The binder covers a mixed surface of adenosylcobinamide kinase from Fibrobacterota, where helices and loops present aromatic and aliphatic side chains among charged ones.

Target sequence: MGNLTLVTGGVRSGKSSWTLKQAGLSSAAHKIFIATAEPFDDEMRVRISDHQTERGAEWETVEAPLELPGAVRALGKDSTAIIDCCTVWLGNIWHRTSGDEQKMMDAVDDLLTALREFKERSGGTLYMVTNEVGWGIVPPEPDTRRYRDVIGKLNQLVASEADEVYMCVAGIAVSIKKSQSGSI

Starting minibinder, 63 residues: NELISRLETFGKIMKLFYDQDPEAYREFRRYYRKAKRYNKKGDEKNMKKAYRQAMYYVEEALN

The two are predicted to dock like this:
Amino acid sequence: MGNLTLVTGGVRSGKSSWTLKQAGLSSAAHKIFIATAEPFDDEMRVRISDHQTERGAEWETVEAPLELPGAVRALGKDSTAIIDCCTVWLGNIWHRTSGDEQKMMDAVDDLLTALREFKERSGGTLYMVTNEVGWGIVPPEPDTRRYRDVIGKLNQLVASEADEVYMCVAGIAVSIKKSQSGSI
Amino acid sequence: NELISRLETFGKIMKLFYDQDPEAYREFRRYYRKAKRYNKKGDEKNMKKAYRQAMYYVEEALN
């Protein structure tokens, strides 16, 4: 069974750095970094290559700005992977769908299906990085409210599927959901 | 313009996190306005540079 771990937190909470460190401890044969930022030209691709060098030779970078469920399905049986991040991914979906709530939710449902398939087929671990949303002011724009509601729902649905959930505060990860699969 | 439209979407997302990092939002807005000005002038090279810088602040804040 694969392990699904959700890592959430505020802006600049250290969640991505903590996740990379934790996933780096894995002895998995394949380490995949799934980047959700959308490069539009060669200069952005050079920046992505620089980040890959900084992560080290053991990490392969896969770009999935829109096709995140497909990137999850392509993960091998014994892979350790990081998705960074769900917030940017859903922003790309929002832009592509012109803010159509049902189409955004359809994308979320497809992602959840891929995550369940990963857990059933994999022996590895998938880390998902996201942002806490909903502690701020309710936005006046209806389309921004729809995005806020959808990302909040995504975070809840992923947390429900996750074996572990961490919240990063000041660079320290706090477990808020623990695996229940331990021995007695 | 597709890139300007994408910055408008991410600007709304960045606004959701304004209270957590107002400086990132202000820097995003600065480069977003630059991108719009260069786009209006037809200066595609500098518009794309401003777009990359605006998106840098999106990624640094959210990732």

Nothing here has been tested at the bench: all structures and effects on binding come from computation.

At the start, the binder's first helix runs across target W94, H95 and Y147 toward the loop holding V11 and R12. Its third helix meets target F40, E43 and M44 and ends near T87 and V88. Each variant is built on the template, meaning the best design so far.

## Variant 1

What do Q53E and E59M do in the third helix?

Prediction: They strengthen modelled binding, and the variant becomes the template. Binder Q53 has no lasting partner, whereas E53 forms a salt bridge with target R47. Position 59 moves from target A37 to I48, a suitable neighbour for nonpolar methionine. Binder M55, Y56 and E60 also engage target M44, H51 and R12, respectively. Either replacement could account for the gain.

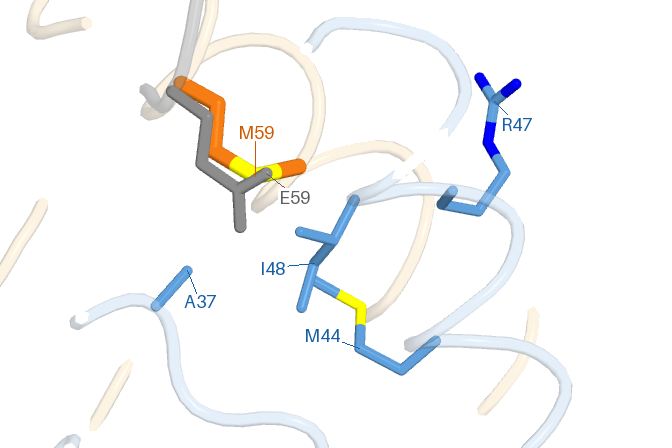
E59M beside target A37, M44, R47 and I48, with the old side chain gray, the new one orange and target residues blue. Throughout, dashed lines are the polar contacts of just the one model drawn; only those that persist from model to model count as bonds in the text.

## Variant 2

How does the design fare with F10V, M55Q and A61E?

Prediction: Computed binding goes down sharply, so the template stays. In the first helix, F10 rests against target V88, G91 and N92, which the smaller valine fails to hold. In the third, Q55 still meets target M44, and E61 adds a salt bridge to target R12. Losing the ring may outweigh that bridge, though the replacements are not tested separately.

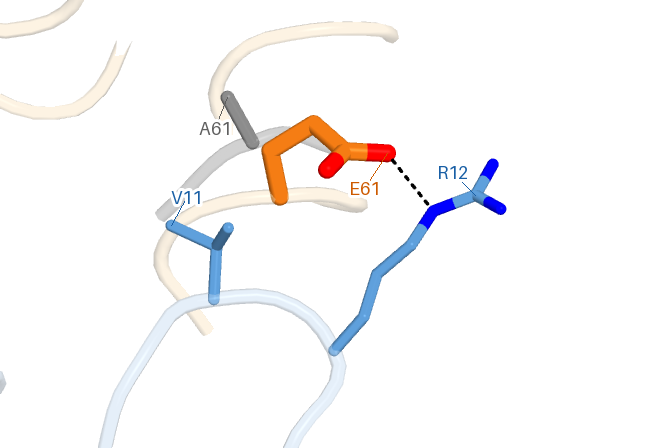
A61E with target V11 and R12.

## Variant 3

What follows from shortening an acid with E53D?

Prediction: The modelled interaction is about as strong, and E53 stays. Both acids pair with target R47, suggesting that this flexible arginine accommodates either length.

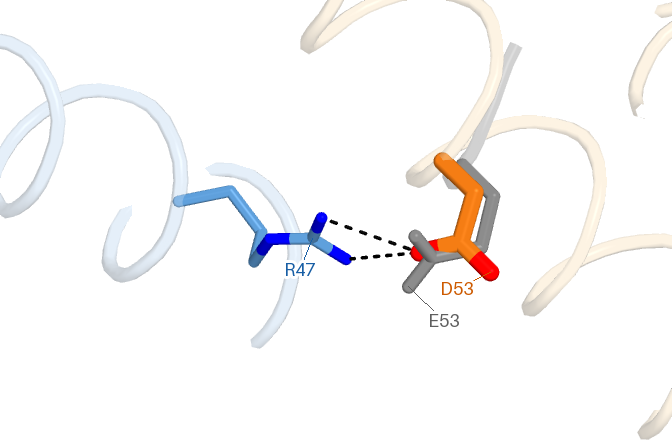
E53D next to target R47.

## Variant 4

What happens when R6Q and R52Y replace two arginines?

Prediction: The variant ranks worse and is set aside. Binder Q6 touches target H95 much as R6 does. Y52 still lies against target F40 and M44 but, being uncharged, loses the salt bridges to D41 and E43. Binder L3, K48 and Y51 also lose contact with target F40. Disruption of this patch is a plausible cause, although R6Q may contribute.

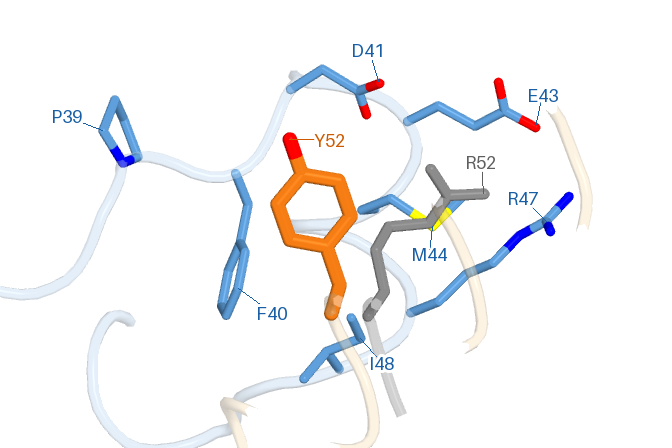
R52Y among target F40, D41, E43 and M44.

## Variant 5

How does N63I, at the binder's C-terminus, affect the complex?

Prediction: It is expected to stabilize the complex and is carried forward. N63 hydrogen-bonds to target D84. I63 instead nestles against target H51 and V88, while its backbone hydrogen-bonds to target S16. Binder R6 also reaches target E38, and E60 gains a backbone hydrogen bond with target H51. The benefit could come from nonpolar contact, better backbone placement or both.

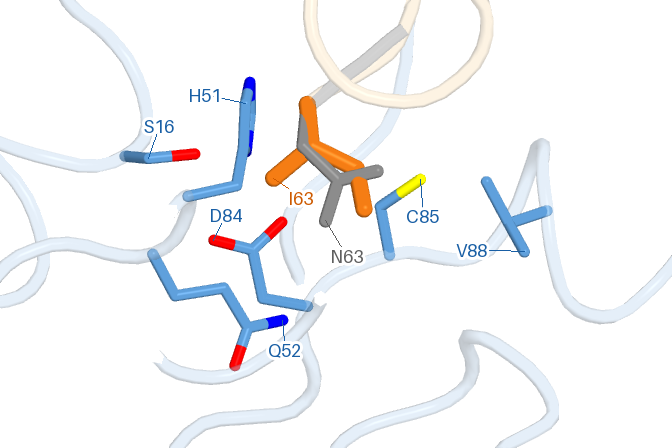
N63I near target S16, H51, D84 and V88.

## Variant 6

What comes of combining L16D and K48H?

Prediction: The modelled interaction gets weaker, and neither replacement is kept. L16, in the first helix, sits among target P139, T144, Y147 and R148. Aspartate retains only R148, with which it forms a salt bridge. H48, in the third helix, preserves the contact with target F40. The likelier cost is therefore putting a short, charged group where leucine fits against several neighbours.

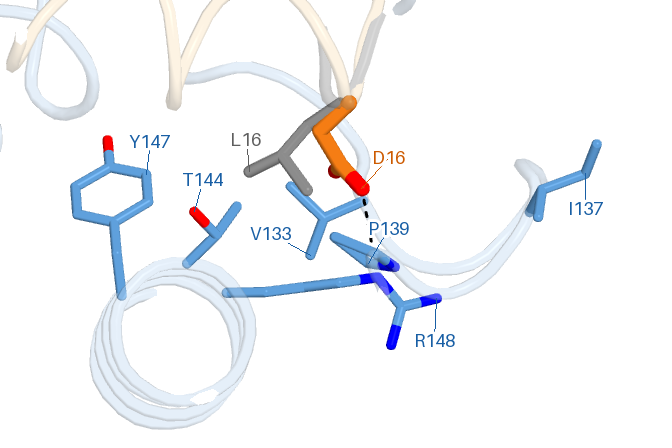
L16D with target P139, T144, Y147 and R148.

## Variant 7

Where do T9V, Y56S and A61V leave the design?

Prediction: Computed binding goes up, and all three enter the template. V9 touches target W94 and H95 as threonine does, but a methyl in place of the hydroxyl may suit those rings. Position 56 trades contact with target H51 for a hydrogen bond to R47. V61, like alanine, only grazes target V11 and N131. Other contacts come and go, and no single replacement can be credited.

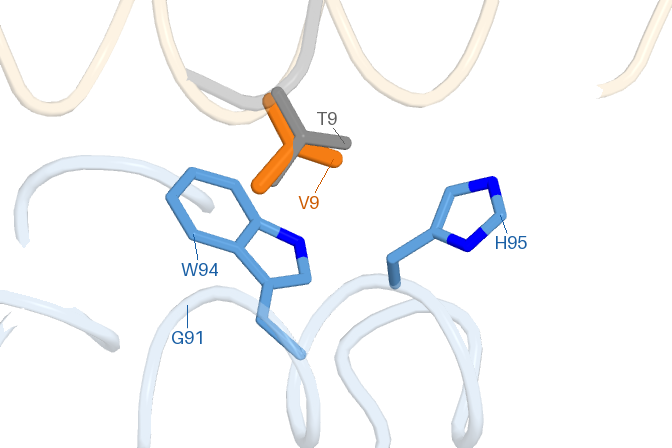
T9V beside target G91, W94 and H95.

## Variant 8

What is the effect of K15G, Q20M and E53Y?

Prediction: Together they are expected to weaken binding, so the template stands. Each removes a polar link: G15 loses the salt bridge to target E141, M20 the hydrogen bond to the backbone of target V11, and Y53 the salt bridge to target R47. Glycine may also loosen the first helix. New bonds from binder R6 to target E38 and N92 apparently do not compensate.

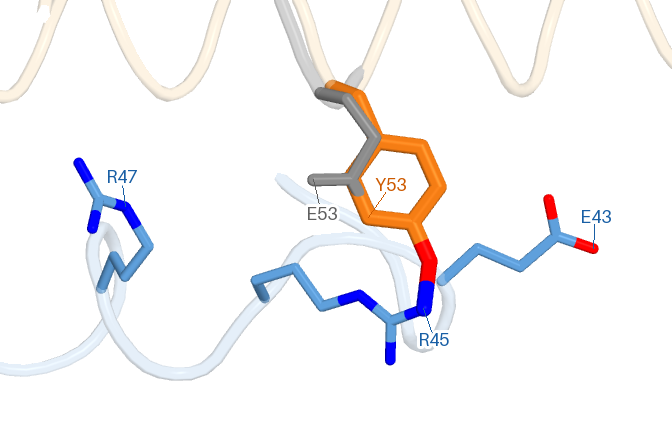
E53Y with target E43, R45 and R47.

## Variant 9

What does D21E do in the loop after the first helix?

Prediction: Computed binding hardly moves, and D21 remains. The longer glutamate keeps the salt bridge to target R12 and adds packing against V11 and R12. The shared charge seems more relevant than the extra reach.

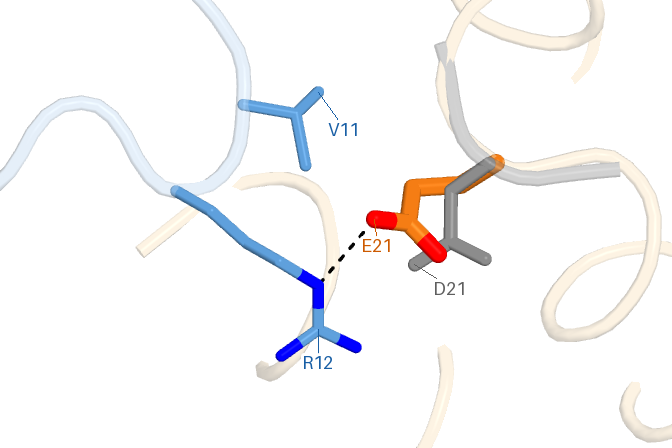
D21E alongside target V11 and R12.

## Variant 10

How does E2I, near the binder's N-terminus, compare?

Prediction: It ranks about level with the template and is not adopted. Glutamate and isoleucine both lean on target H95, so this contact appears to demand no particular charge.

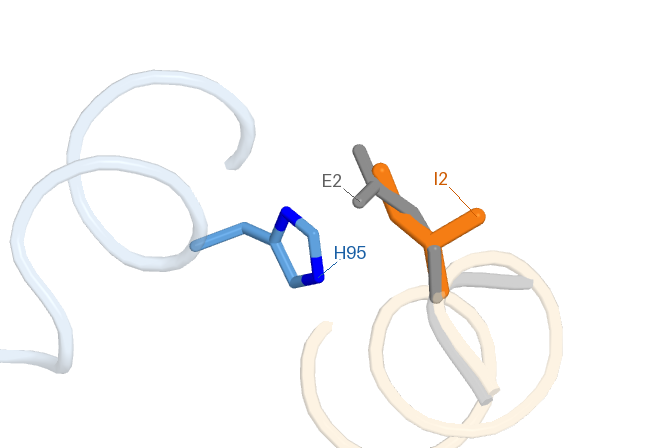
E2I next to target H95.

## Variant 11

What results from F10V, Q20W and E53R together?

Prediction: They greatly destabilize the modelled complex and are dropped. V10 again loses target V88 and G91. W20 spreads over target G10, V11 and W135 but gives up the hydrogen bond to the V11 backbone. R53 brings a positive charge close to target R47, replacing attraction with likely repulsion. F10V is common to this large loss and that of variant 2, which implicates it without isolating it.

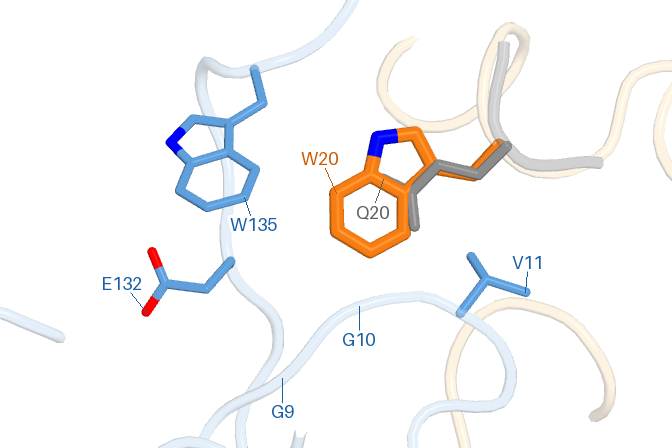
Q20W among target G10, V11 and W135.

## Variant 12

What happens when F17V removes a ring from the first helix?

Prediction: Modelled binding is essentially unchanged, and the template keeps F17. Valine loses target N131 but still meets V11 and V133, while binder V9 picks up target G91. A smaller hydrophobic side chain seems sufficient beside the two target valines.

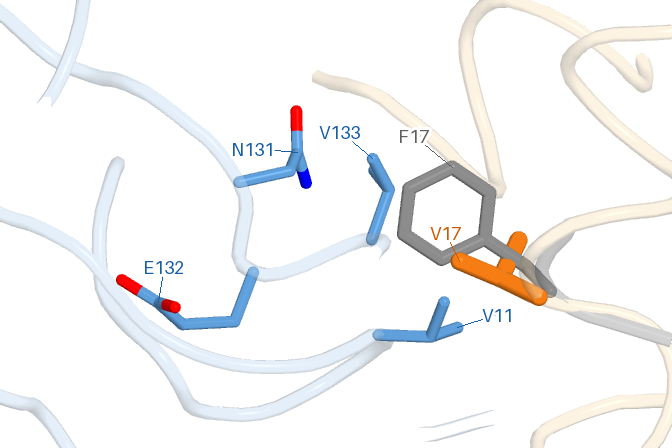
F17V with target V11, N131 and V133.

## Variant 13

How does the C-terminus respond to I63S?

Prediction: The variant ranks about the same, so I63 stays. Serine gives up the packing against target H51 and V88, hydrogen-bonds to D84 and retains the backbone bond to S16. Isoleucine and serine share that backbone bond and asparagine lacks it, so it may explain variant 5 better than hydrophobicity does.

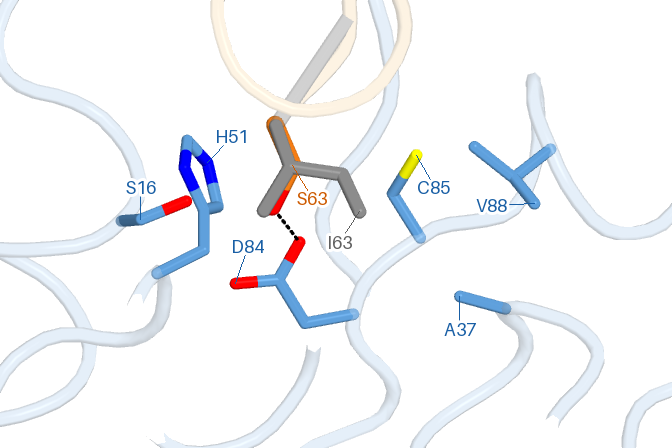
I63S near target S16, H51, D84 and V88.

## Variant 14

What do E2D, E53N and L62F add up to?

Prediction: Computed binding holds roughly steady, and none is carried forward. D2 hydrogen-bonds to target H95 instead of resting against it. N53 replaces the salt bridge to target R47 with a hydrogen bond. F62 keeps target T87 and V88 and touches N131, but without leucine's backbone hydrogen bond. Each replacement may be tolerated, or small gains and losses may cancel.

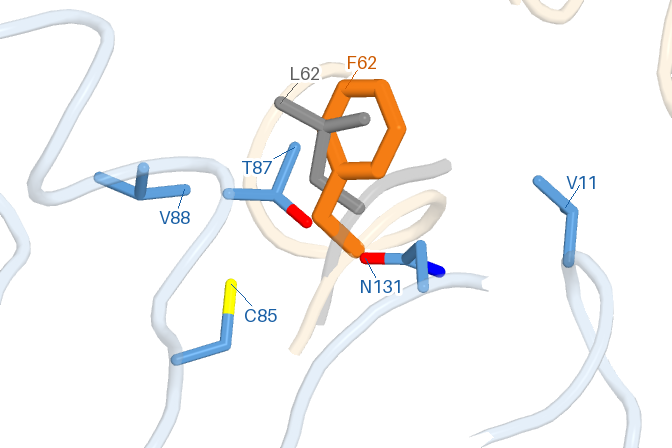
L62F beside target T87, V88 and N131.

## Variant 15

What does L3Q do early in the first helix?

Prediction: The modelled complex is about as stable, and L3 is retained. Glutamine lies against target F40 as leucine does, perhaps through its methylene groups, and binder R6 gains a hydrogen bond to target N92.

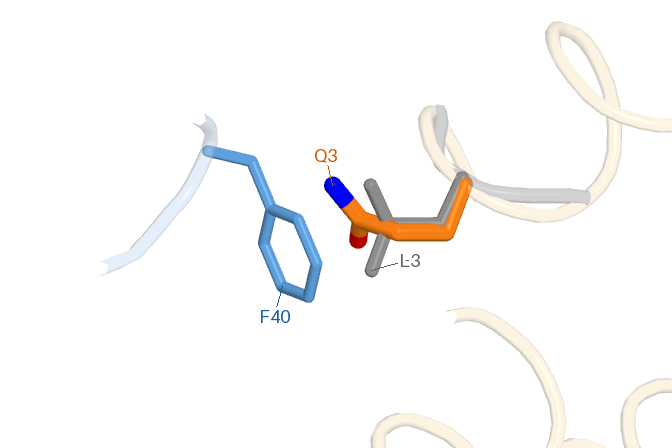
L3Q next to target F40.

## What the target wants

The best design is variant 7, which ranks far better than the start and has a confidently predicted interface. It carries T9V, Q53E, Y56S, E59M, A61V and N63I.

Final sequence: NELISRLEVFGKIMKLFYDQDPEAYREFRRYYRKAKRYNKKGDEKNMKKAYREAMSYVMEVLI

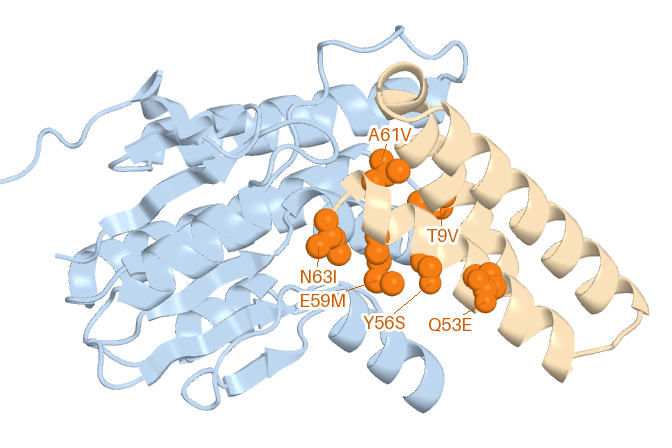
The final complex, with the target pale blue, the binder pale orange and side chains that differ from the start as orange spheres.

Along the binder's first helix, the predictions favor a nonpolar face: V9 and I13 against target W94, a large ring at 10 against target V88 and G91, and leucine at 16 beside target P139 and Y147. Binder K15, Q20 and D21 add polar links to target E141, the V11 backbone and R12, respectively.

Along the third helix, they favor arginine at 52 for target D41 and E43, an acid or possibly asparagine at 53 for target R47, and methionine at 59 near target M44 and I48. Position 63 does similarly well as isoleucine or serine, both with a backbone bond to target S16. Positions 2, 3, 17 and 21 accept the alternatives tried.

The predictions argue against shrinking binder F10, putting an acid at 16, removing the charge at 52, placing a positive charge at 53 or stripping the polar links at 15 and 20. These cautions, like the preferences at 9 and 59, are inferred from variants with several replacements.